Reshaping a minibinder against a Brevundimonas phospholipase D-like protein

A phenylalanine sits in a loop at one end of this binding site, a greasy ring among mostly polar neighbors. It belongs to the target, a phospholipase D-like domain-containing protein from Brevundimonas. From there the site runs across several strands to a helix rich in arginine. The starting binder, 87 residues long, covered it with a strand, a helix and a loop.

Target sequence: MTAQLDLAREEVLVMAFLFSNGRMVNALNRAAARGVRVRMVVSDMREGHPRVRAVQQRGVEVMTRDNLTQHSKYLVIDRRLVITGSQNFTFASQSNSENTLVIDDPRTVAAYVRNWERRAAGSRPARDRPMEQPQDAES

Starting binder: MIKVTLTVRIHIDAPADEVEYLDPDEEELEVDLVQRWDLEVPDDPAARAEVLAIGRRIGRSIVENIREVLFGGIPDGVTNTNELVRQ

In silico complex, binder last:
């Protein structure tokens, strides 16, 4: 997943951000530092989450909306690639890798972009402040 | 330890009126989405079964994502097959 983000040249769209570690935070921040426009829609229950704040503080445009009913998480890179799924697995103590599907079919990618745009249109800029308690971050 | 390839395959085959956000000029969406991983696993049937079970969980998660984003949550036109092959 992060290798594809390091190749982003123009734009990254992020839906319902949830990462298990800081590698994705760092990859998104590297893209923003390169001048790539990074835009993210999250549930308002995630507003103020440490990992959301970490990217927001580095120039990622974070938007939120109440009662976001779509639970699917994905990235769109340069309107050419969709990256979906993020599961780590380990067997025989060998690997702790993220496993994702990369979708490059142009019709499928365009449909994901339109989904993202529909969700973004109903969103507001996220506030940059800490969560009050860890329980408030459940989702 | 043996070397294996895990393949997760998702097939979409649906009329355009069942796919949200598809370009209105399209009549259908038919596509194969395939991802492969090369892995080293113990030479042991239980270890291989565990990797296949992981593949099924990945495939299910991807099908659910596609269903929600492209089909409005209606389960139609999307199938997953997985295989594990020794190299």
């Amino acid at each position: 997943m992060t290798a594809q983000l390091d190749l982003a040249r123009e734009e990254v769209l992020v839906m319902a951000f949830l990462f298990s570690n800081g590698r994705m935070v760092n990859a998104l921040n590297r893209a923003a530092a390169r001048g790539v426009r990074v835009r993210m829609v999250v549930s308002d229950m995630r507003e103020g989450h440490p990992r959301v704040r970490a990217v927001q503080q580095r120039g990622v445009e974070v938007m939120t909306r109440d009662n976001l009913t779509q639970h699917s998480k994905y990235l769109v890179i340069d309107r050419r690639l969709v990256i979906t799924g993020s599961q780590n697995f380990t067997f025989a103590s060998q690997s702790n890798s993220e496993n994702t599907l990369v979708i490059d079919d142009p019709r499928t990618v365009a449909a994901y972009v339109r989904n993202w745009e529909r969700r973004a249109a109903g969103s507001r800029p996220a506030r940059d402040r800490p969560m009050e308690q860890p329980q408030d971050a459940e989702s | 330890m043996i070397k294996v390839t895990l393949t997760v395959r998702i097939h979409i085959d649906a009329p355009a009126d069942e796919v949200e956000y598809l370009d209105p000029d399209e009549e259908e969406l038919e596509v194969d989405l395939v991802q492969r991983w090369d892995l080293e696993v113990p030479d042991d049937p239980a270890a291989r079964a565990e990797v296949l079970a992981i593949g099924r969980r990945i495939g299910r998660s991807i099908v659910e994502n596609i269903r929600e984003v492209l089909f409005g949550g209606i389960p139609d036109g999307v199938t997953n097959t997985n295989e594990l092959v020794r190299q």

All the structures and binding outcomes here were predicted by computer, and none was measured. Each step made two substitutions in the binder and compared the result with the parent, the best design up to that point. Because they came in pairs, explanations that single one out are inferences.

The first step made E28R and I54K. Binder E28 grazed target R107, while I54, on the binder's helix, lay against target F89. The variant showed a predicted gain in affinity and became the parent. R28 still only grazed R107, but K54 hydrogen-bonded to the target's T90 backbone and rested on F91. Binder L6 and W37 also met F91, as V41 left it. Lysine may suit this loop because its carbon chain can cover a ring while its amine reaches a backbone oxygen.

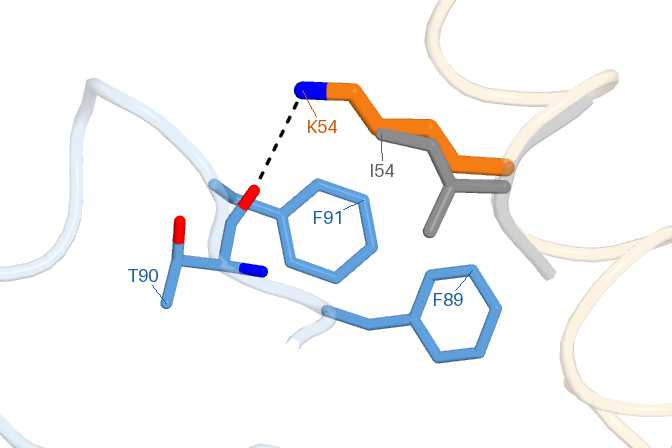
I54K beside target F89, T90 and F91, with the old side chain in gray, the new one in orange and target residues in blue. The close-ups each come from a single predicted structure, whose polar contacts are dashed; the text follows the consensus of the predictions, so the two can differ.

Next came L29S and L70M. Binder L29 leaned on target R107, and L70 on target A111 and Y112. The modeled complex suggested much looser binding. S29 had no stable contact, M70 kept only A111, and the binder shifted, pulling its Y21 off target A111 and R114. Serine is probably too small and polar to cover the carbon stretch of an arginine as leucine did.

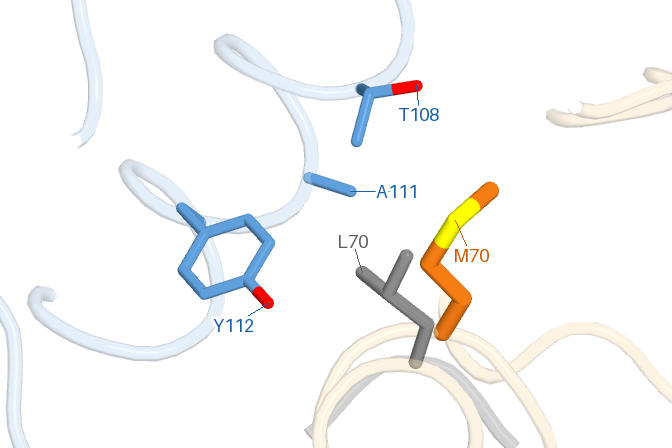
L70M with target T108, A111 and Y112.

Y21F was paired with V69I. Binder Y21 lay along target A111, R114, N115 and R118, hydrogen-bonding to both arginines, and V69 sat against target Y74, Y112 and N115. Introducing the pair lowered predicted binding. F21 kept the packing but lost the bond to R118, while I69 additionally reached target Q70 and S72. The missing hydroxyl may have mattered, or isoleucine may have crowded its spot.

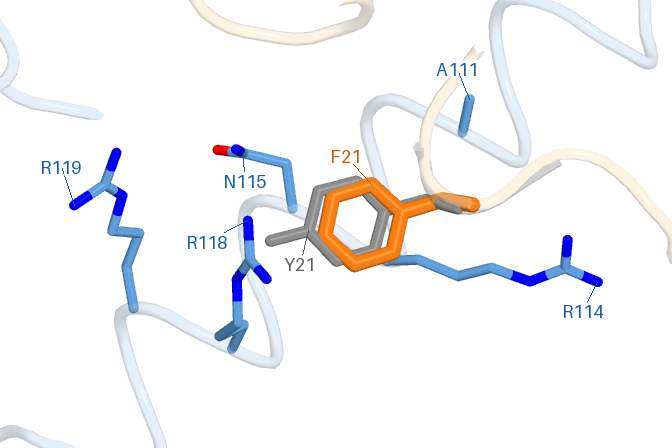
Y21F with target A111, R114, N115 and R118.

E30R and E40A changed the binder's long interface strand, where E30 skimmed target R107 and E40 made a backbone hydrogen bond to target S93. With both introduced, the modeled complex was far weaker. R30 still skimmed R107, A40 had no lasting contact, and binder E68 came off target H71. Placing one arginine near another may have been unfavorable, though such small contact changes hardly explain the size of the loss.

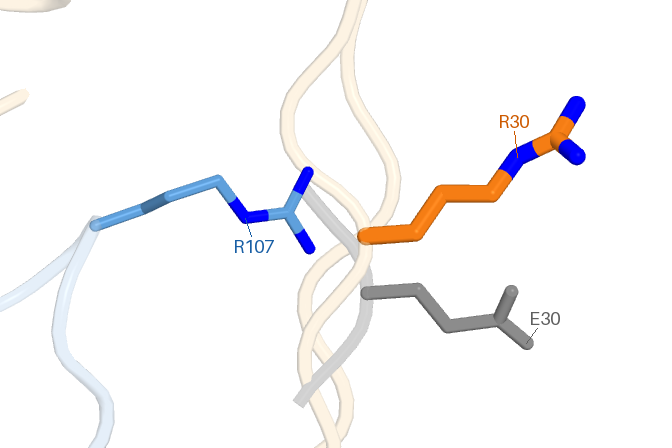
E30R beside target R107.

The following step made E20V and E68R. Binder E20 only brushed target A111, whereas E68 lay against target Q70, H71 and S72 and hydrogen-bonded to the latter two. Engagement was predicted to be severely impaired. V20 brushed A111 as before, but R68 retained only its packing on Q70. A carboxylate can accept hydrogen bonds from backbone amides and a serine hydroxyl, and arginine, a donor, probably could not take over that job.

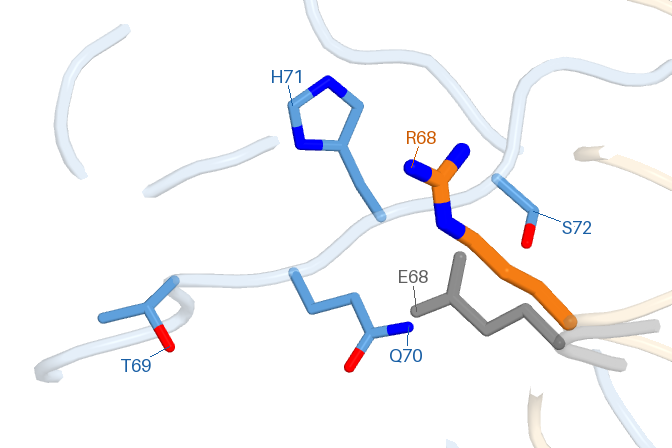
E68R with target Q70, H71 and S72.

L39N and I58Y replaced two hydrophobic binder residues: L39 touched target F91 and Q94, and I58 touched target F89 and F91. In the prediction, the pair hurt binding. N39 made no steady contact. Y58 kept F89 and hydrogen-bonded to the target's L101 backbone, but left F91. The new bond apparently did not make up for taking two greasy side chains off that ring.

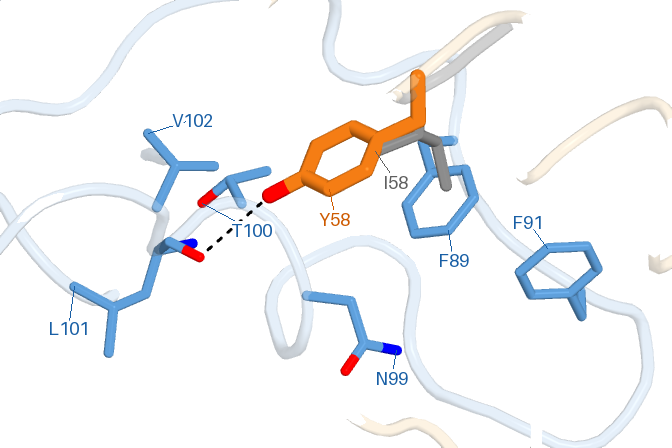
I58Y with target F89, F91 and L101.

Y21H and V69T returned to the binder tyrosine on the target's helix and the valine against target Y74, Y112 and N115. This variant showed a large predicted loss in affinity. H21 did no more than graze target R118, and the binder moved, taking its E26 and L29 off target R107. T69 gained hydrogen bonds to target S72 and N115. The smaller, more polar histidine likely could not hold the helix face that tyrosine had covered.

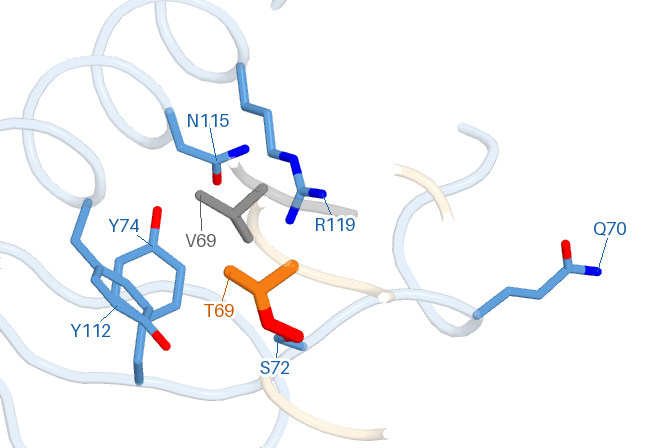
V69T with target S72, Y74, Y112 and N115.

Then came L33Y and N65V. Binder L33 rested on target I103, while N65 touched target S72 and hydrogen-bonded to T84, Y112 and the K73 backbone. The model suggested that binding loosened sharply. Y33 spread over target L101 and I103, but V65 was left on the fringe of its former partners. Valine has no polar group to offer them, and its branching near the backbone is a poor fit for a helix.

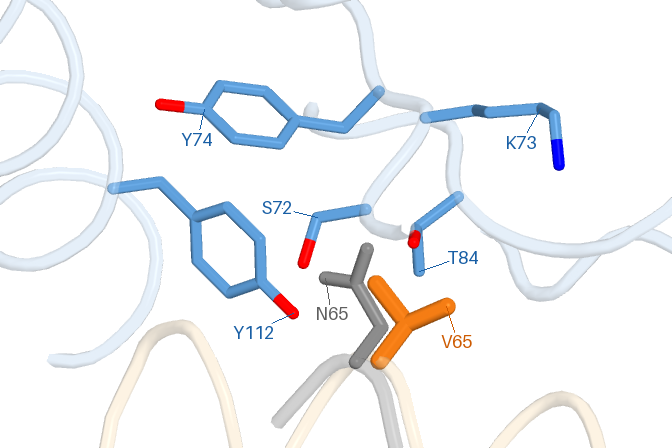
N65V with target S72, K73, T84 and Y112.

L29V and I58V each trimmed a carbon, from the binder leucine on target R107 and from the isoleucine on target F89 and F91. Introducing them lowered predicted binding drastically. The model could not place the binder with confidence, so there were no new contacts to interpret. Shortening hydrophobic side chains at both ends of the site may have removed too much support.

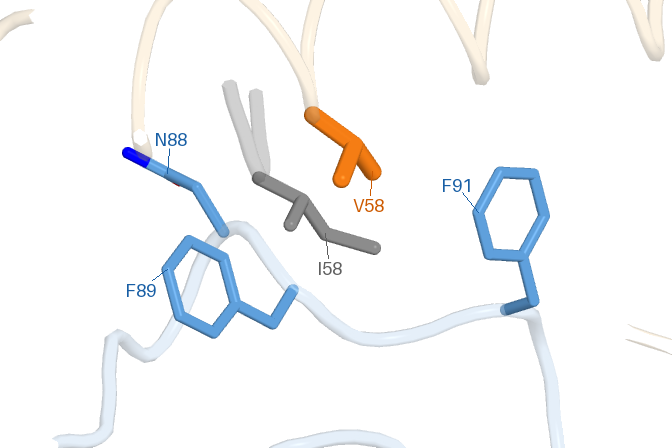
I58V with target F89 and F91.

E40D and V51K followed. Binder E40 had its backbone bond to target S93, and V51 touched target F91. With these in place, the computed complex was much weaker. D40 lost steady contact, and K51 left F91, merely brushing target Q94. Unlike the lysine at binder position 54, this one did not settle on the ring, which suggests that the exact position mattered as much as the side chain.

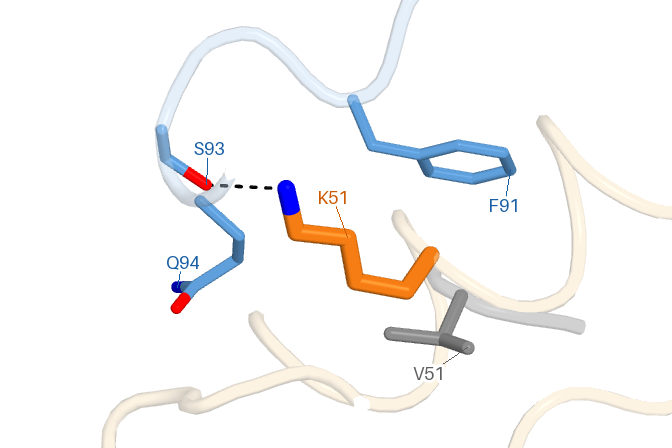
V51K with target F91, S93 and Q94.

L29Y came with I66K. Binder L29 lay on target R107, and I66 on target I103. Predicted engagement was badly impaired, and no reliable binding arrangement emerged. Tyrosine may have been too bulky at position 29, and lysine would have brought a charge up against a hydrophobic strand residue.

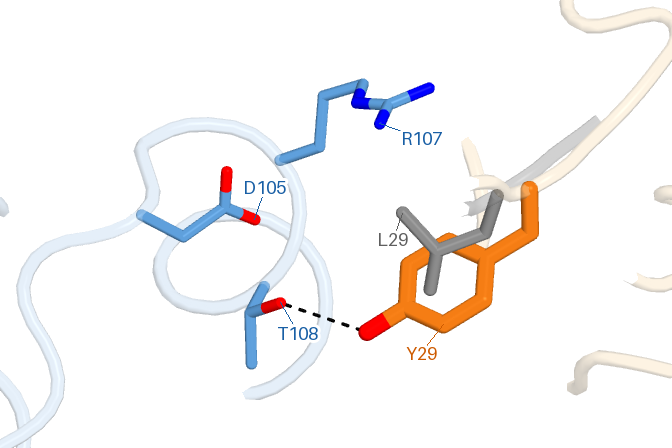
L29Y with target D105, R107 and T108.

E40K and N65T altered the binder glutamate beside target S93 and the asparagine bonded to target K73, T84 and Y112. The pair greatly hurt predicted binding, leaving the binder's placement uncertain. Threonine is polar but branches like valine, so shape may have mattered at position 65, although the charge reversal at position 40 could equally have been responsible.

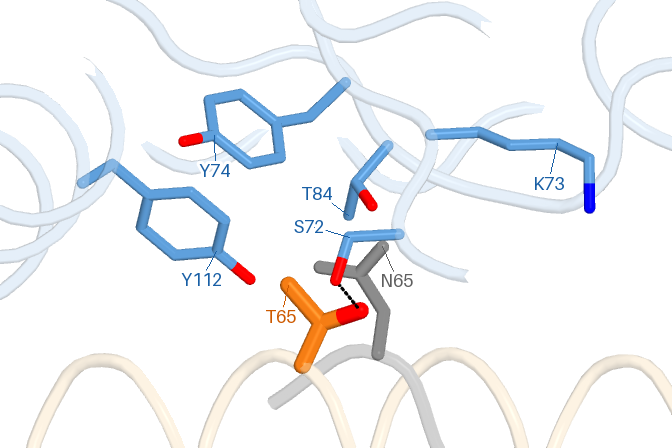
N65T with target S72, K73, T84 and Y112.

Another step combined L33H and E68K. Binder L33 sat on target I103, and E68 was hydrogen-bonded to target H71 and S72. The prediction was a steep loss in affinity. H33 moved to target L101 and bonded to the V102 backbone, while K68 only skimmed target T69 and S72. As with arginine, a positive residue at position 68 gave up the glutamate's hydrogen bonds, strengthening the inference that this loop favored an acceptor.

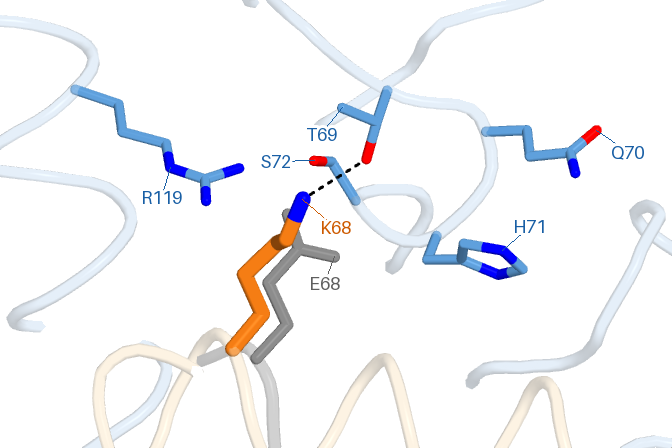
E68K with target T69, H71 and S72.

E27G and N65D came next. Binder E27, in a loop, had no regular target contact, while N65 had its bonds to target K73, T84 and Y112. The modeled complex suggested tighter binding, and this variant became the parent. G27 made no contact either. D65 gave up those bonds, instead packing against target S72 and forming a backbone hydrogen bond with it. Elsewhere, binder I10 reached target L101, Y21 bonded to target N115, and E26 made a backbone bond to target R107. Asparagine's particular bonds thus appeared dispensable. Aspartate preserved its shape and polarity, and glycine may have let the binder's loop settle.

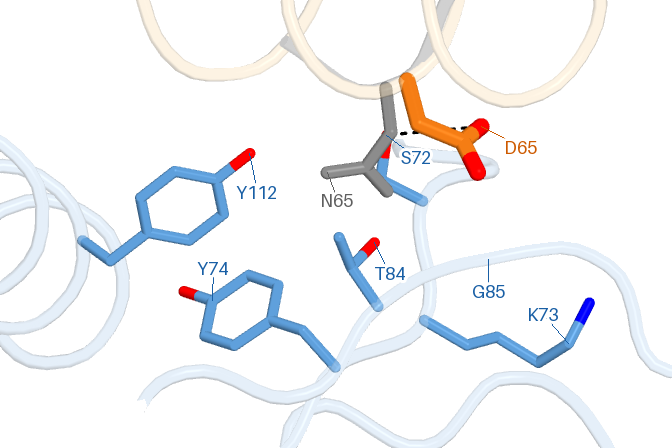
N65D with target S72, K73, T84 and Y112.

Y21E and S61E added two acids. Binder Y21 covered target A111, R114, N115 and R118, while S61 lightly touched target S86 and F89. Introducing them cut predicted binding heavily. E21 formed a salt bridge with R118 but lost N115 and the backbone bond to R114. E61 lay against F89, which binder R57 no longer touched. A matching charge seemed a poor trade for tyrosine's broad ring, and an acid beside phenylalanine may have added to the cost.

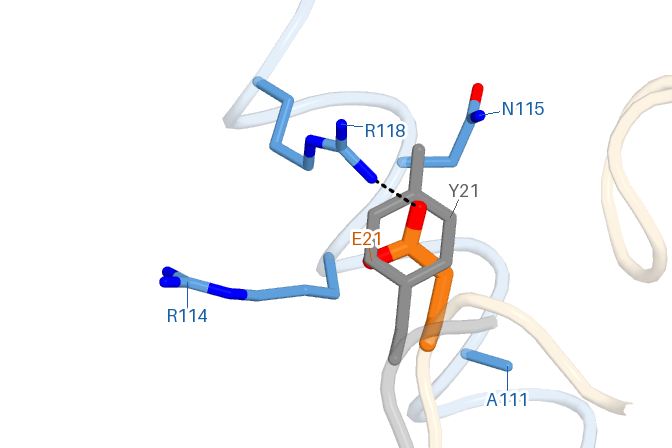
Y21E with target A111, R114, N115 and R118.

L22A and L29Q replaced two binder leucines that both rested on target R107. With the pair introduced, the predicted complex was far weaker, and the model found no trustworthy position for the binder. Shrinking one leucine and making the other polar probably stripped the nonpolar cover from the arginine's stem.

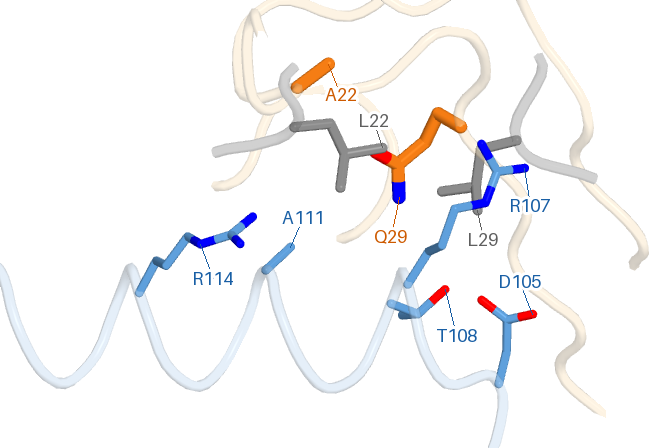
L29Q and L22A, with the variant laid onto the parent's pose, near target D105, R107 and T108.

L39K was tried with R57L. Binder L39 touched target F91, and R57 lay against target F89. Engagement was expected to be strongly impaired. Neither new residue held a target contact, and binder W37 slipped off F91 while meeting target T100. Leucine is more hydrophobic than arginine, but it may have lacked the reach to meet F89 from position 57.

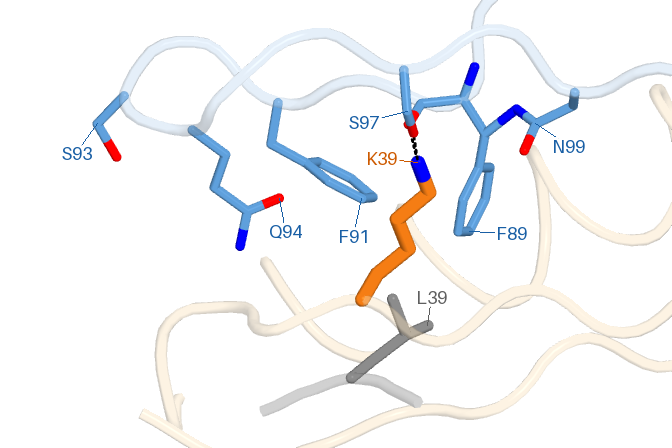
L39K with target F89, F91 and Q94.

D17S and L33A both made side chains smaller. Binder D17 had no consistent target contact, and L33 lay on target L101 and I103. The pair helped predicted binding and was kept. S17 stayed clear of the target, A33 touched L101 without I103, and binder Q35 gained a hydrogen bond to the target's T100 backbone. Alanine may have let the strands sit closer, which would also fit the losses in variants carrying tyrosine or histidine here, though D17S could have contributed.

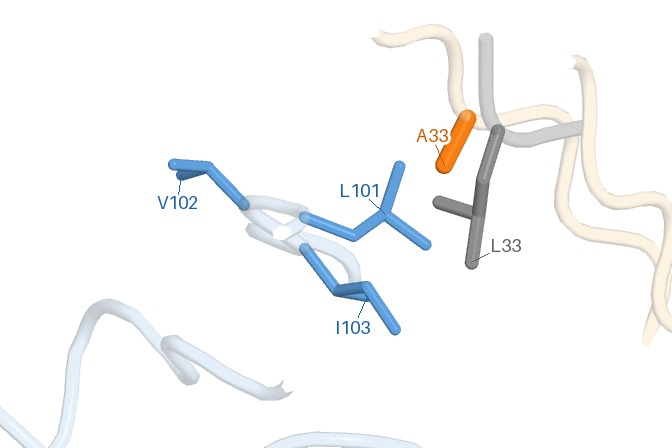
L33A with target L101, V102 and I103.

That variant was the best overall, carrying D17S, E27G, E28R, L33A, I54K and N65D. Its interface was modeled with confidence, and its predicted binding was far better than that of the starting design.

Final binder: MIKVTLTVRIHIDAPASEVEYLDPDEGRLEVDAVQRWDLEVPDDPAARAEVLAKGRRIGRSIVEDIREVLFGGIPDGVTNTNELVRQ

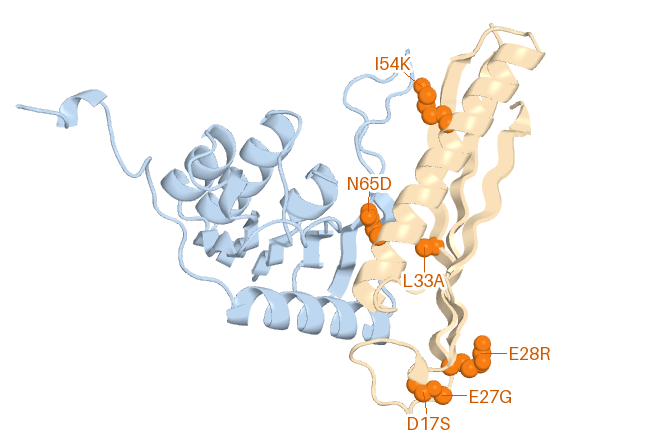
The whole final complex, with the target in pale blue, the binder in pale orange and side chains that differ from the start as orange spheres.

The predictions favor a binder that holds both ends of this site. Around target F89 and F91, they favor hydrophobic side chains such as binder L39 and I58, supported by L6 and W37, with the long K54 and R57 lying against the rings. On the target's helix, they favor leucines at binder positions 22 and 29 against R107, and tyrosine at 21 across A111, R114, N115 and R118. Between the ends, they favor a small residue at binder position 33 over target L101, aspartate at 65 and glutamate at 68 by target S72, and V69 and L70 against target Y112.

The changes to avoid, with the caveat that each was tested alongside another, are positive charge at binder position 68, valine or threonine at 65, rings at 33, and polar residues at 39 or 51. Every variant that replaced binder Y21, L29 or E40 also fared worse, although the contacts left the role of E40 unclear. In these models, a new hydrogen bond or salt bridge did not rescue a design that gave up its packing on the target's F91 or its arginine-rich helix.